Side-chain changes in a minibinder against a DUF1641 protein

The target is a DUF1641 domain-containing protein from Nocardiopsaceae: MSSSSDGSTDGTTPAPDAPDHVKRTAIDLIEAYADRNRQELDEVVPRAADDVEAVTSELKVIAAFLGRRVQQTGVVWKPADSREAVARMVAEMLPPELEFAVSTAWEAHSVGEEEAAERFTRGDPMVYVHMLAAFGAAIGLAVYKRAELLSTLRQVTGLSE

The starting design is a helical minibinder of 63 residues: MTKEEIVDALDAMQDAFSDGDADAASEIIRAALEAFDELEDEDDDEFLERAYEILRRYVRRLQ

Modelled complex:
């Protein structure tokens, strides 16, 4: 046993990596939205709901990575492009009540109205999961071809499988 | 129209949408349109503009 495993982790490291099943769930959500595949989304949602806080955190990590890639590539991506793409995805993918909640929370969030955004979730943490997954799919497709997006996310998150 | 009023309108639309109540949804958008039209040229609140677009989109979805 290596004592240099060292708890002394100098060790205000950034947040620890998510477990593989959380990474896989987050990537599967983004894939479902990128493919506009309602059946795939319906299969993944229960897994996300079992670990909603961890999946939300991982989706934020992925979205931040993809946002940096948009900046690095010089792709022209305006805030309105995200709003329109997310709106179209959730309208196609979600039942009407959940679609409304995600859309209103997303619009409020995108302009910094965080209290309103929170109110529109009506206490359902899956609203943020859908919002972040759709946003990640939208910006991911701005940078990557559909086929490349999934493999890139697996590589970037360090998914061992 | 104040931010609180538009937030209340969006909440009411969410209820109308959940209930499938197209008449309630139509009344909510009509009232919001009147409130937006009464605003002077000082309306550069981005949230209000987007809220109006949300309301209009969903009213059409109920009909």
């Amino acid at each position: 046993m290596s004592s240099s495993s060292d708890g002394s982790t100098d060790g205000t490291t950034p947040a620890p990596d998510a477990p593989d099943h959380v990474k896989r769930t987050a990537i599967d959500l983004i894939e479902a939205y990128a493919d506009r595949n309602r059946q795939e989304l319906d299969e993944v949602v229960p897994r996300a709901a079992d670990d909603v806080e961890a999946v939300t955190s991982e989706l934020k990590v992925i979205a931040a990575f993809l946002g940096r890639r948009v900046q690095q590539t010089g792709v022209v991506w305006k805030p309105a492009d995200s709003r329109e793409a997310v709106a179209r995805m959730v309208a196609e993918m979600l039942p009407p009540e959940l679609e409304f909640a995600v859309s209103t929370a997303w619009e409020a969030h995108s302009v910094g109205e965080e209290e309103a955004a929170e109110r529109f979730t009506r206490g359902d943490p899956m609203v943020y999961v859908h919002m972040l997954a759709a946003f990640g799919a939208a910006i991911g497709l701005a940078v990557y071809k559909r086929a490349e997006l999934l493999s890139t996310l697996r590589q970037v998150t360090g998914l061992s499988e | 129209m104040t931010k609180e009023e538009i937030v209340d309108a969006l909440d009411a639309m969410q209820d109308a949408f959940s209930d499938g109540d197209a008449d309630a949804a139509s009344e909510i958008i009509r009232a919001a349109l009147e409130a937006f039209d009464e605003l002077e040229d000082e309306d550069d609140d981005e949230f209000l503009e987007r809220a109006y677009e949300i309301l209009r989109r969903y009213v059409r979805r109920l009909q």

The site is a mostly helical surface of the target, where Phe100, Ala108, Val111 and Phe120 offer nonpolar area among the charges of Arg83, Glu97, Glu99, Glu107, Glu113, Arg119 and Arg122. The binder meets it with its first and third helices. Throughout, residues numbered 83 and above are the target's, and lower numbers are the binder's. All structures and outcomes here are computed, and none has been measured.

The first candidate carries M13Y, F47Y and Y58N, and its predicted binding deteriorates. Originally, the binder's Met13 and Tyr58 lie against the target's Phe100, while Phe47 sits among Ala108, Val111, Glu113 and Phe120. A hydroxyl may be unwelcome in that largely nonpolar niche, but the candidate has no reliable bound structure to show it.

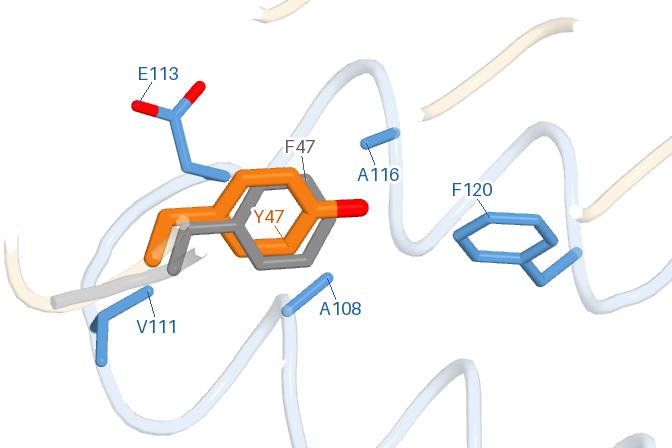
F47Y beside the target's Ala108, Val111 and Phe120, with the old side chain gray, the new one orange and target residues blue. Dashes in these pictures mark polar contacts in a single prediction; the text follows the consensus of the predictions, so the two can differ.

Relative to the starting design, D8E, F17L and F47H weaken the predicted association. The changes lengthen the acid that pairs with the target's Arg119, shrink a side chain lying on Pro96 and Phe100, and put a polar ring at position 47. The binder's placement becomes uncertain, and no change can be singled out.

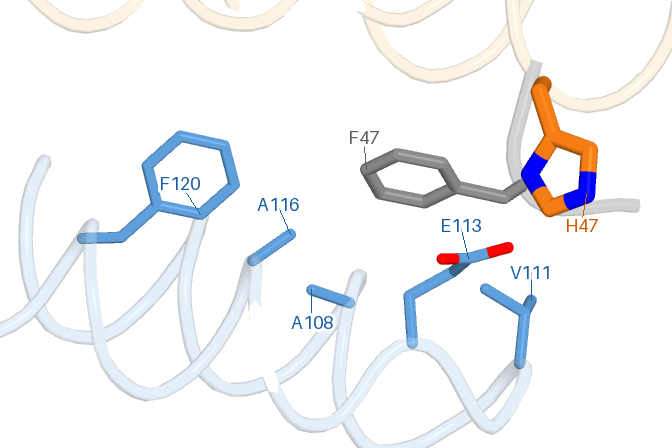
F47H with the target's Ala108, Val111, Glu113 and Phe120.

The F47L and R61Y candidate looks like a step backward in the prediction. Leucine keeps position 47 nonpolar but smaller, and tyrosine cannot replace the salt bridge from Arg61 to the target's Glu99. Either loss could matter, though no dependable complex emerges.

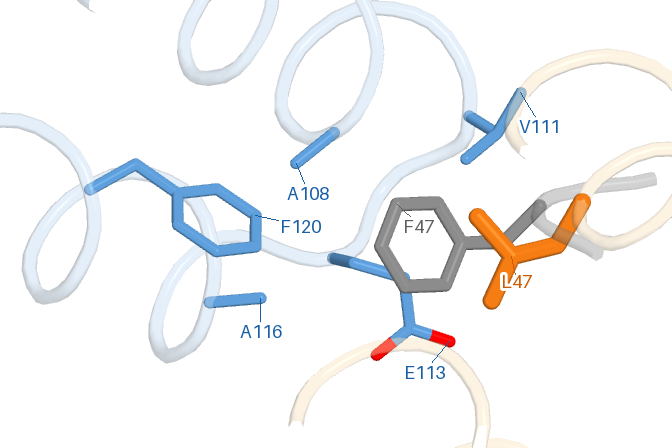
F47L among the target's Ala108, Val111 and Phe120.

Under V7I, S18E and I54V, modelled binding is impaired. In the starting design, Val7 touches the target's Arg119 and Phe120, Ser18 hydrogen-bonds to Glu97, and Ile54 rests on Phe100, Thr104 and Glu107. Glu18 might repel Glu97, and valine might leave a gap at 54, but the new contacts are unresolved.

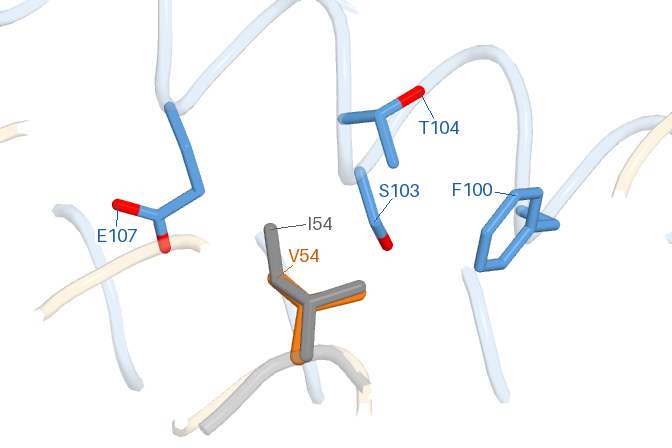
I54V with the target's Phe100, Ser103, Thr104 and Glu107.

After D15H, E46D and Y58N, expected binding deteriorates. These alter the binder's salt-bridge partners for Arg122 and Arg83, and remove the tyrosine that covers Phe100 and hydrogen-bonds to Glu99 and Ser103. With so much disturbed and no clear docking, the cause stays open.

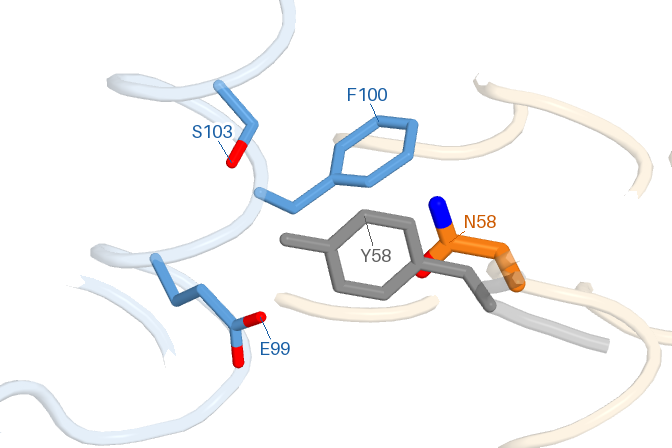
Y58N beside the target's Glu99, Phe100 and Ser103.

Together, E46L, R50Y and I54F weaken the computed association. The binder gives up the charges that pair Glu46 with the target's Arg83 and Arg50 with Glu107, and adds bulk near Thr104. Lost pairing or crowding could be responsible, but the arrangement is too uncertain to tell.

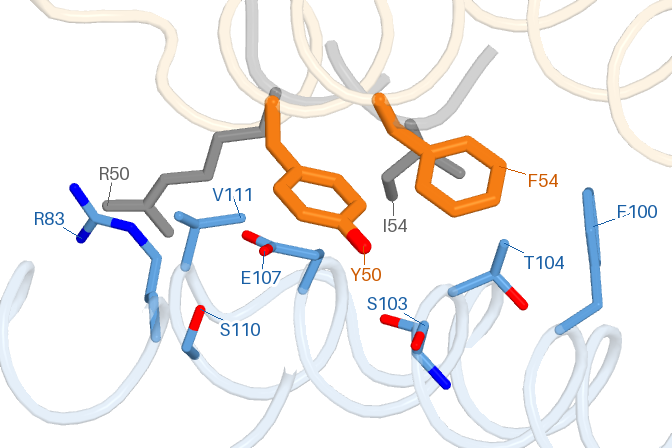
R50Y and I54F, laid onto the earlier design's pose, near the target's Arg83, Phe100, Thr104 and Glu107.

The candidate with F17W, F47N and I54K also looks like a predicted setback, without a trustworthy bound structure. It enlarges the ring beside the target's Pro96 and makes two nonpolar packing residues polar. Burying an amide or a charge is generally costly, which may apply here.

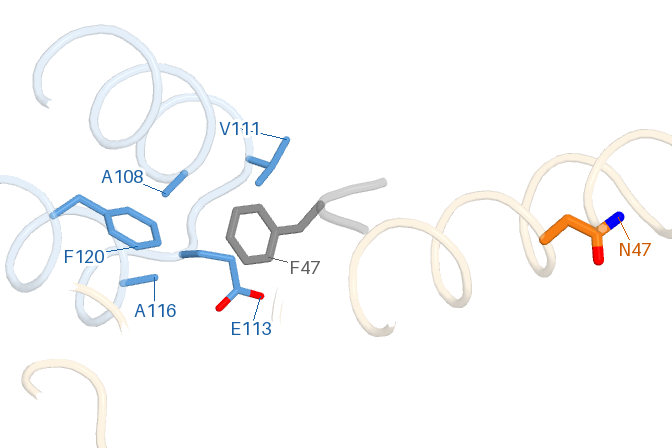
F47N, laid onto the earlier design's pose, with the target's Ala108, Val111 and Phe120.

With D11L, Q14H and R50L, predicted binding is roughly preserved. Leu11 trades salt bridges to the target's Arg119 and Arg122 for packing against them and Phe120. His14 keeps Phe100 and meets Glu97, but drops glutamine's hydrogen bond to Arg122. Leu50 cannot pair with Glu107, and the binder's Arg57 takes over that role. Gains and losses may cancel, and the changes are not kept.

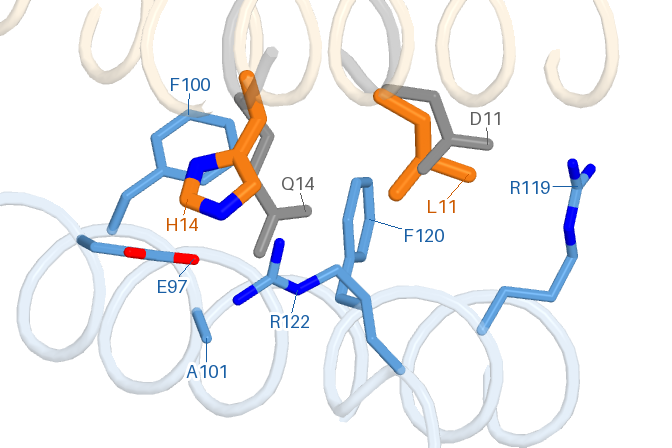
Q14H and D11L with the target's Glu97, Phe100, Arg119, Phe120 and Arg122.

Modelled binding deteriorates after F47M and R61H, and the binder again lacks a well-defined position. A flexible chain replaces the ring beside the target's Val111, and a shorter, mostly neutral histidine replaces Glu99's partner. The starting design remains the best design so far.

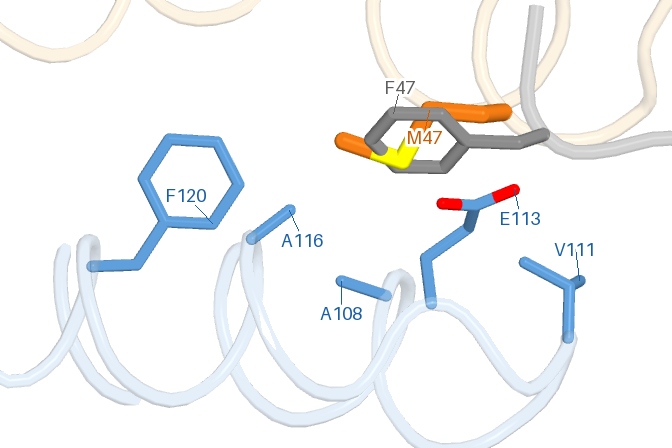
F47M near the target's Ala108, Val111 and Phe120.

Relative to that design, L10A, A51I and Y58F strengthen the predicted association. Ala10 touches the target's Phe100 as well as Phe120, and Ile51 reaches Thr104 and Phe120 where alanine made no steady contact. Phe58 gives up tyrosine's hydrogen bonds but lies against Pro96 and Phe100, and the binder's Leu55 now meets Phe100 too. Shrinking one side chain while enlarging another may let the helices seat more closely. All three changes carry forward, with the credit shared.

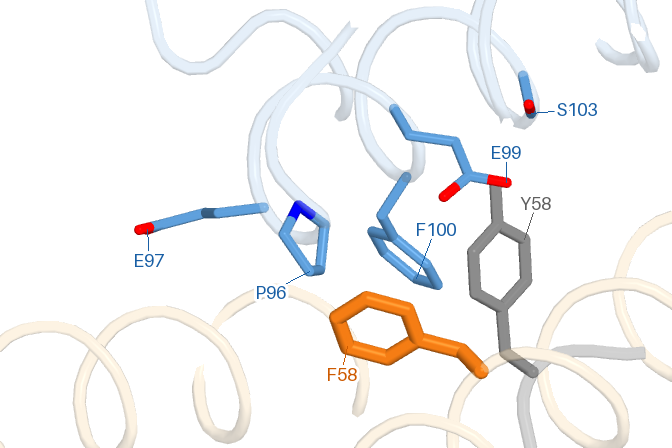
Y58F with the target's Pro96, Glu99, Phe100 and Ser103.

F17L on its own looks like an improvement in the model. In the best design so far, Phe17 rests on the target's Glu97, whereas Leu17 also reaches Phe100. The smaller, branched side chain apparently fits better against that ring, and it is kept. The same change appeared in the second candidate, a reminder that a group's outcome says little about each member.

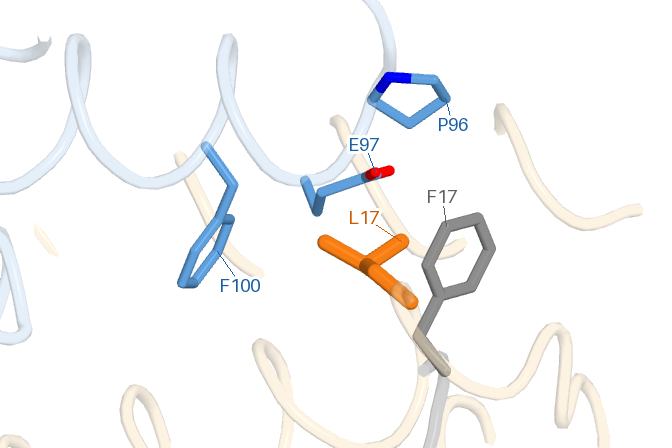
F17L near the target's Pro96, Glu97 and Phe100, with the old binder laid onto the new pose.

Under E4I, computed binding is impaired. Neither glutamate nor isoleucine at this first-helix position touches the target steadily, so the contacts do not explain the result. Losing a negative charge in the neighborhood of Arg119 is one possibility.

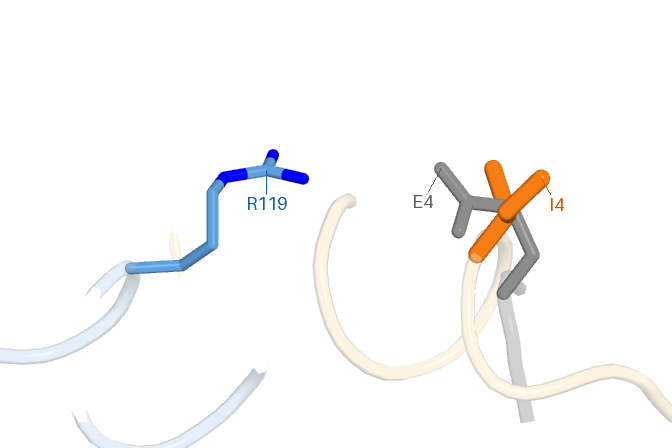
E4I and the target's Arg119.

After L17F and E46P, predicted binding deteriorates sharply. Phe17 meets the target's Pro96 and Glu97 but leaves Phe100, undoing the earlier gain. Pro46 loses glutamate's contact with Val111 and, lacking a backbone NH, may also disturb the third helix.

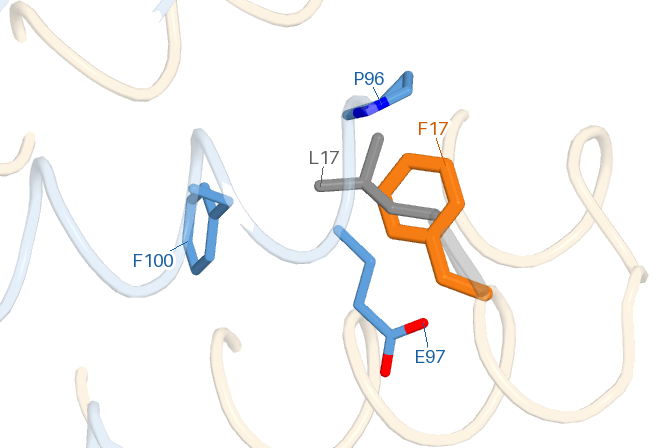
L17F with the target's Pro96, Glu97 and Phe100.

Relative to the best design so far, D11W, R50D and F58N greatly weaken the modelled association. Trp11 spreads over the target's Phe100, Ala101, Phe120 and Arg122, at the cost of aspartate's salt bridges. Asp50 puts a negative charge beside Glu107, turning attraction into likely repulsion, and Asn58 only grazes Phe100. Tryptophan's broad contact does not rescue the combination.

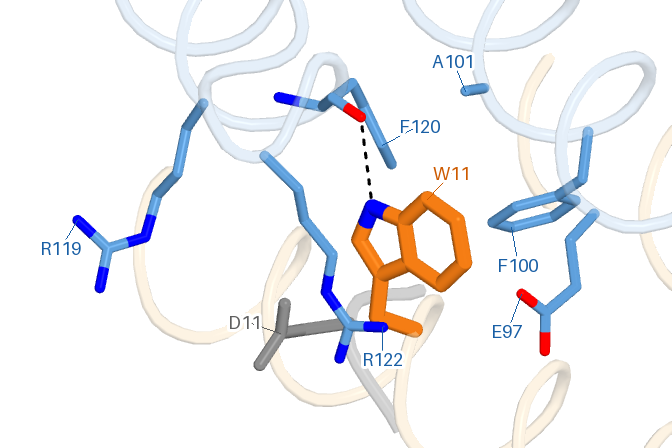
D11W among the target's Phe100, Ala101, Arg119, Phe120 and Arg122.

The D8E, A10M and D15A candidate looks like a large step backward in the prediction. Glu8 loses the salt bridge to the target's Arg119, and both Asp11 and position 15 lose theirs to Arg122. Met10 touches the same phenylalanines as alanine, but its bulk may push the helices outward, which would fit Ile51 leaving Thr104.

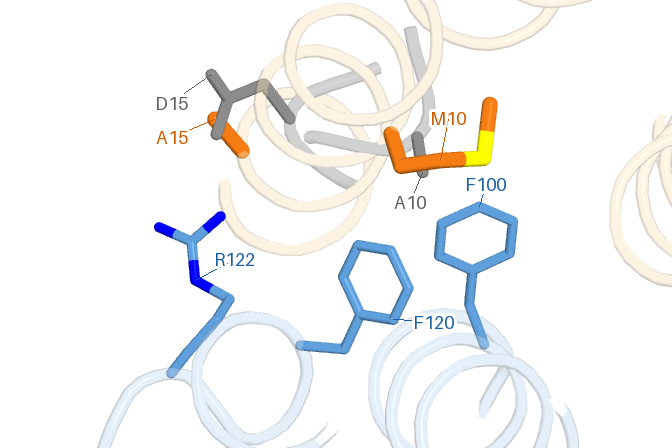
A10M and D15A with the target's Phe100, Phe120 and Arg122.

With Q14H and E49R, expected binding is improved. Gln14 hydrogen-bonds to the backbone of the target's Glu97, while His14 packs against that residue and keeps Phe100 and Arg122. A flat ring may suit this partly polar spot, even though Asp8 loses its pairing with Arg119. Position 49 has no steady contact before or after, but the charge reversal could act indirectly. Both changes are kept.

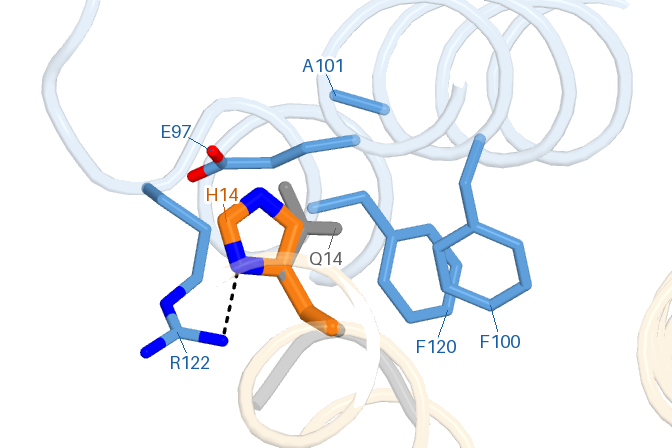
Q14H with the target's Glu97, Phe100 and Arg122.

Computed binding deteriorates after K3Q, D15I and R61L. Gln3 keeps only a hydrogen bond to the target's Glu113, Ile15 hardly reaches Arg122, and Leu61 trades Glu99 for contact with Pro96. Each change removes a salt bridge, and the return of the one between Asp8 and Arg119 apparently does not compensate.

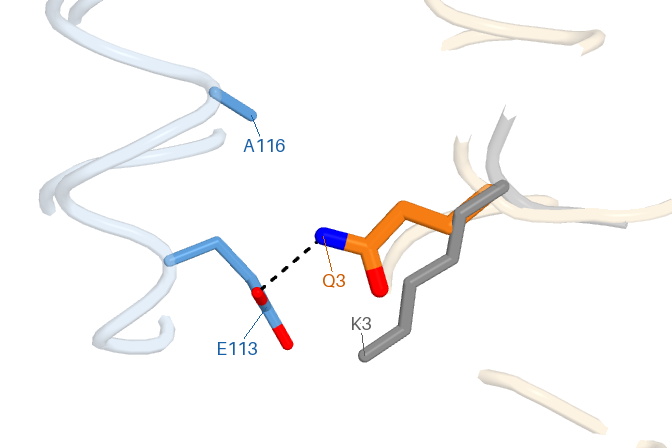
K3Q beside the target's Glu113 and Ala116.

Against the best design so far, V7I, D11L and I29M strengthen the predicted association. Where Val7 touches only the target's Phe120, the longer Ile7 adds Ala116 and Arg119. Leu11 gives up its salt bridges but packs on Arg119, Phe120 and Arg122, retaining the backbone hydrogen bond to Arg122. Arginine's long stem offers nonpolar surface, and Asp8 and Asp15 now supply the counter-charges, which may make the exchange affordable. Position 29, in the second helix, makes no steady target contact. All three carry forward.

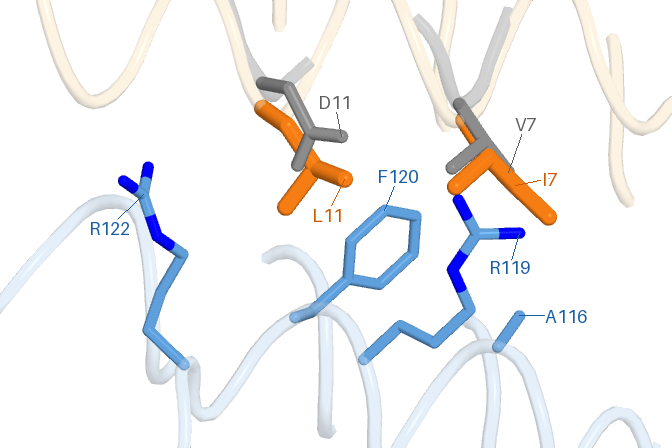
D11L and V7I with the target's Ala116, Arg119, Phe120 and Arg122.

F58N alone looks like a step backward in the model. Asn58 still touches the target's Phe100 but loses Glu99, while Ala10 slips off Phe100 and Ile7 off Ala116 and Arg119. New hydrogen bonds from His14 and Ser18 to Glu97 do not make up for this, suggesting that the ring at 58 helps seat the whole binder. Phe58 stays.

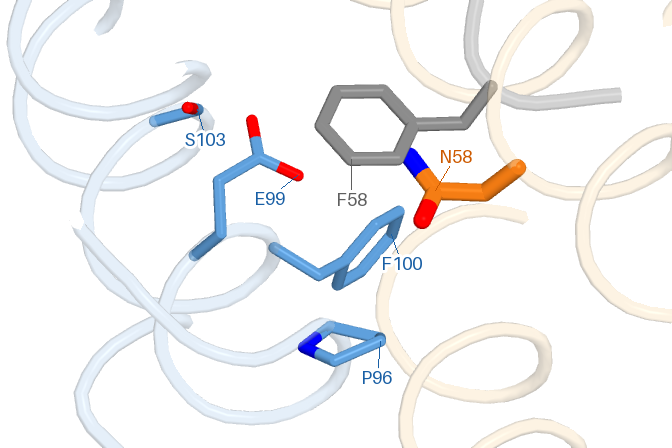
F58N with the target's Pro96, Glu99, Phe100 and Ser103.

The best design overall carries V7I, L10A, D11L, Q14H, F17L, I29M, E49R, A51I and Y58F. It has a confidently modelled interface and is predicted to bind far better than the starting design: MTKEEIIDAALAMHDALSDGDADAASEIMRAALEAFDELEDEDDDEFLRRIYEILRRFVRRLQ

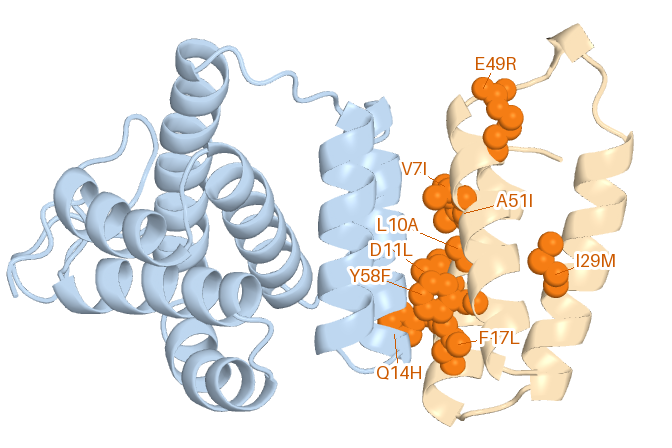
The whole final complex, with the target pale blue, the binder pale orange and side chains that differ from the start as orange spheres.

The predictions favor a closely fitted nonpolar cover over the target's Phe100 and Phe120. Around Phe100, the binder places a small Ala10 with Met13, His14, Leu17, Ile54, Leu55 and Phe58. Around Phe120, Ala10 is joined by Ile7, Leu11, Phe47 and Ile51. Single changes support leucine over phenylalanine at 17, a ring over asparagine at 58, and glutamate over isoleucine at 4; the other preferences rest on combinations. Every candidate replacing Phe47 fares worse, though each carries other changes too.

Around that core, the predictions favor complementary charges: acids at binder positions 4, 8 and 15 for the target's Arg119 and Arg122, and basic residues at 3, 50 and 61 for Glu113, Glu107 and Glu99. They suggest avoiding an acid facing Glu107, proline at 46, bulk at 10, small polar replacements for the packing rings, and the removal of peripheral salt bridges without good packing in return.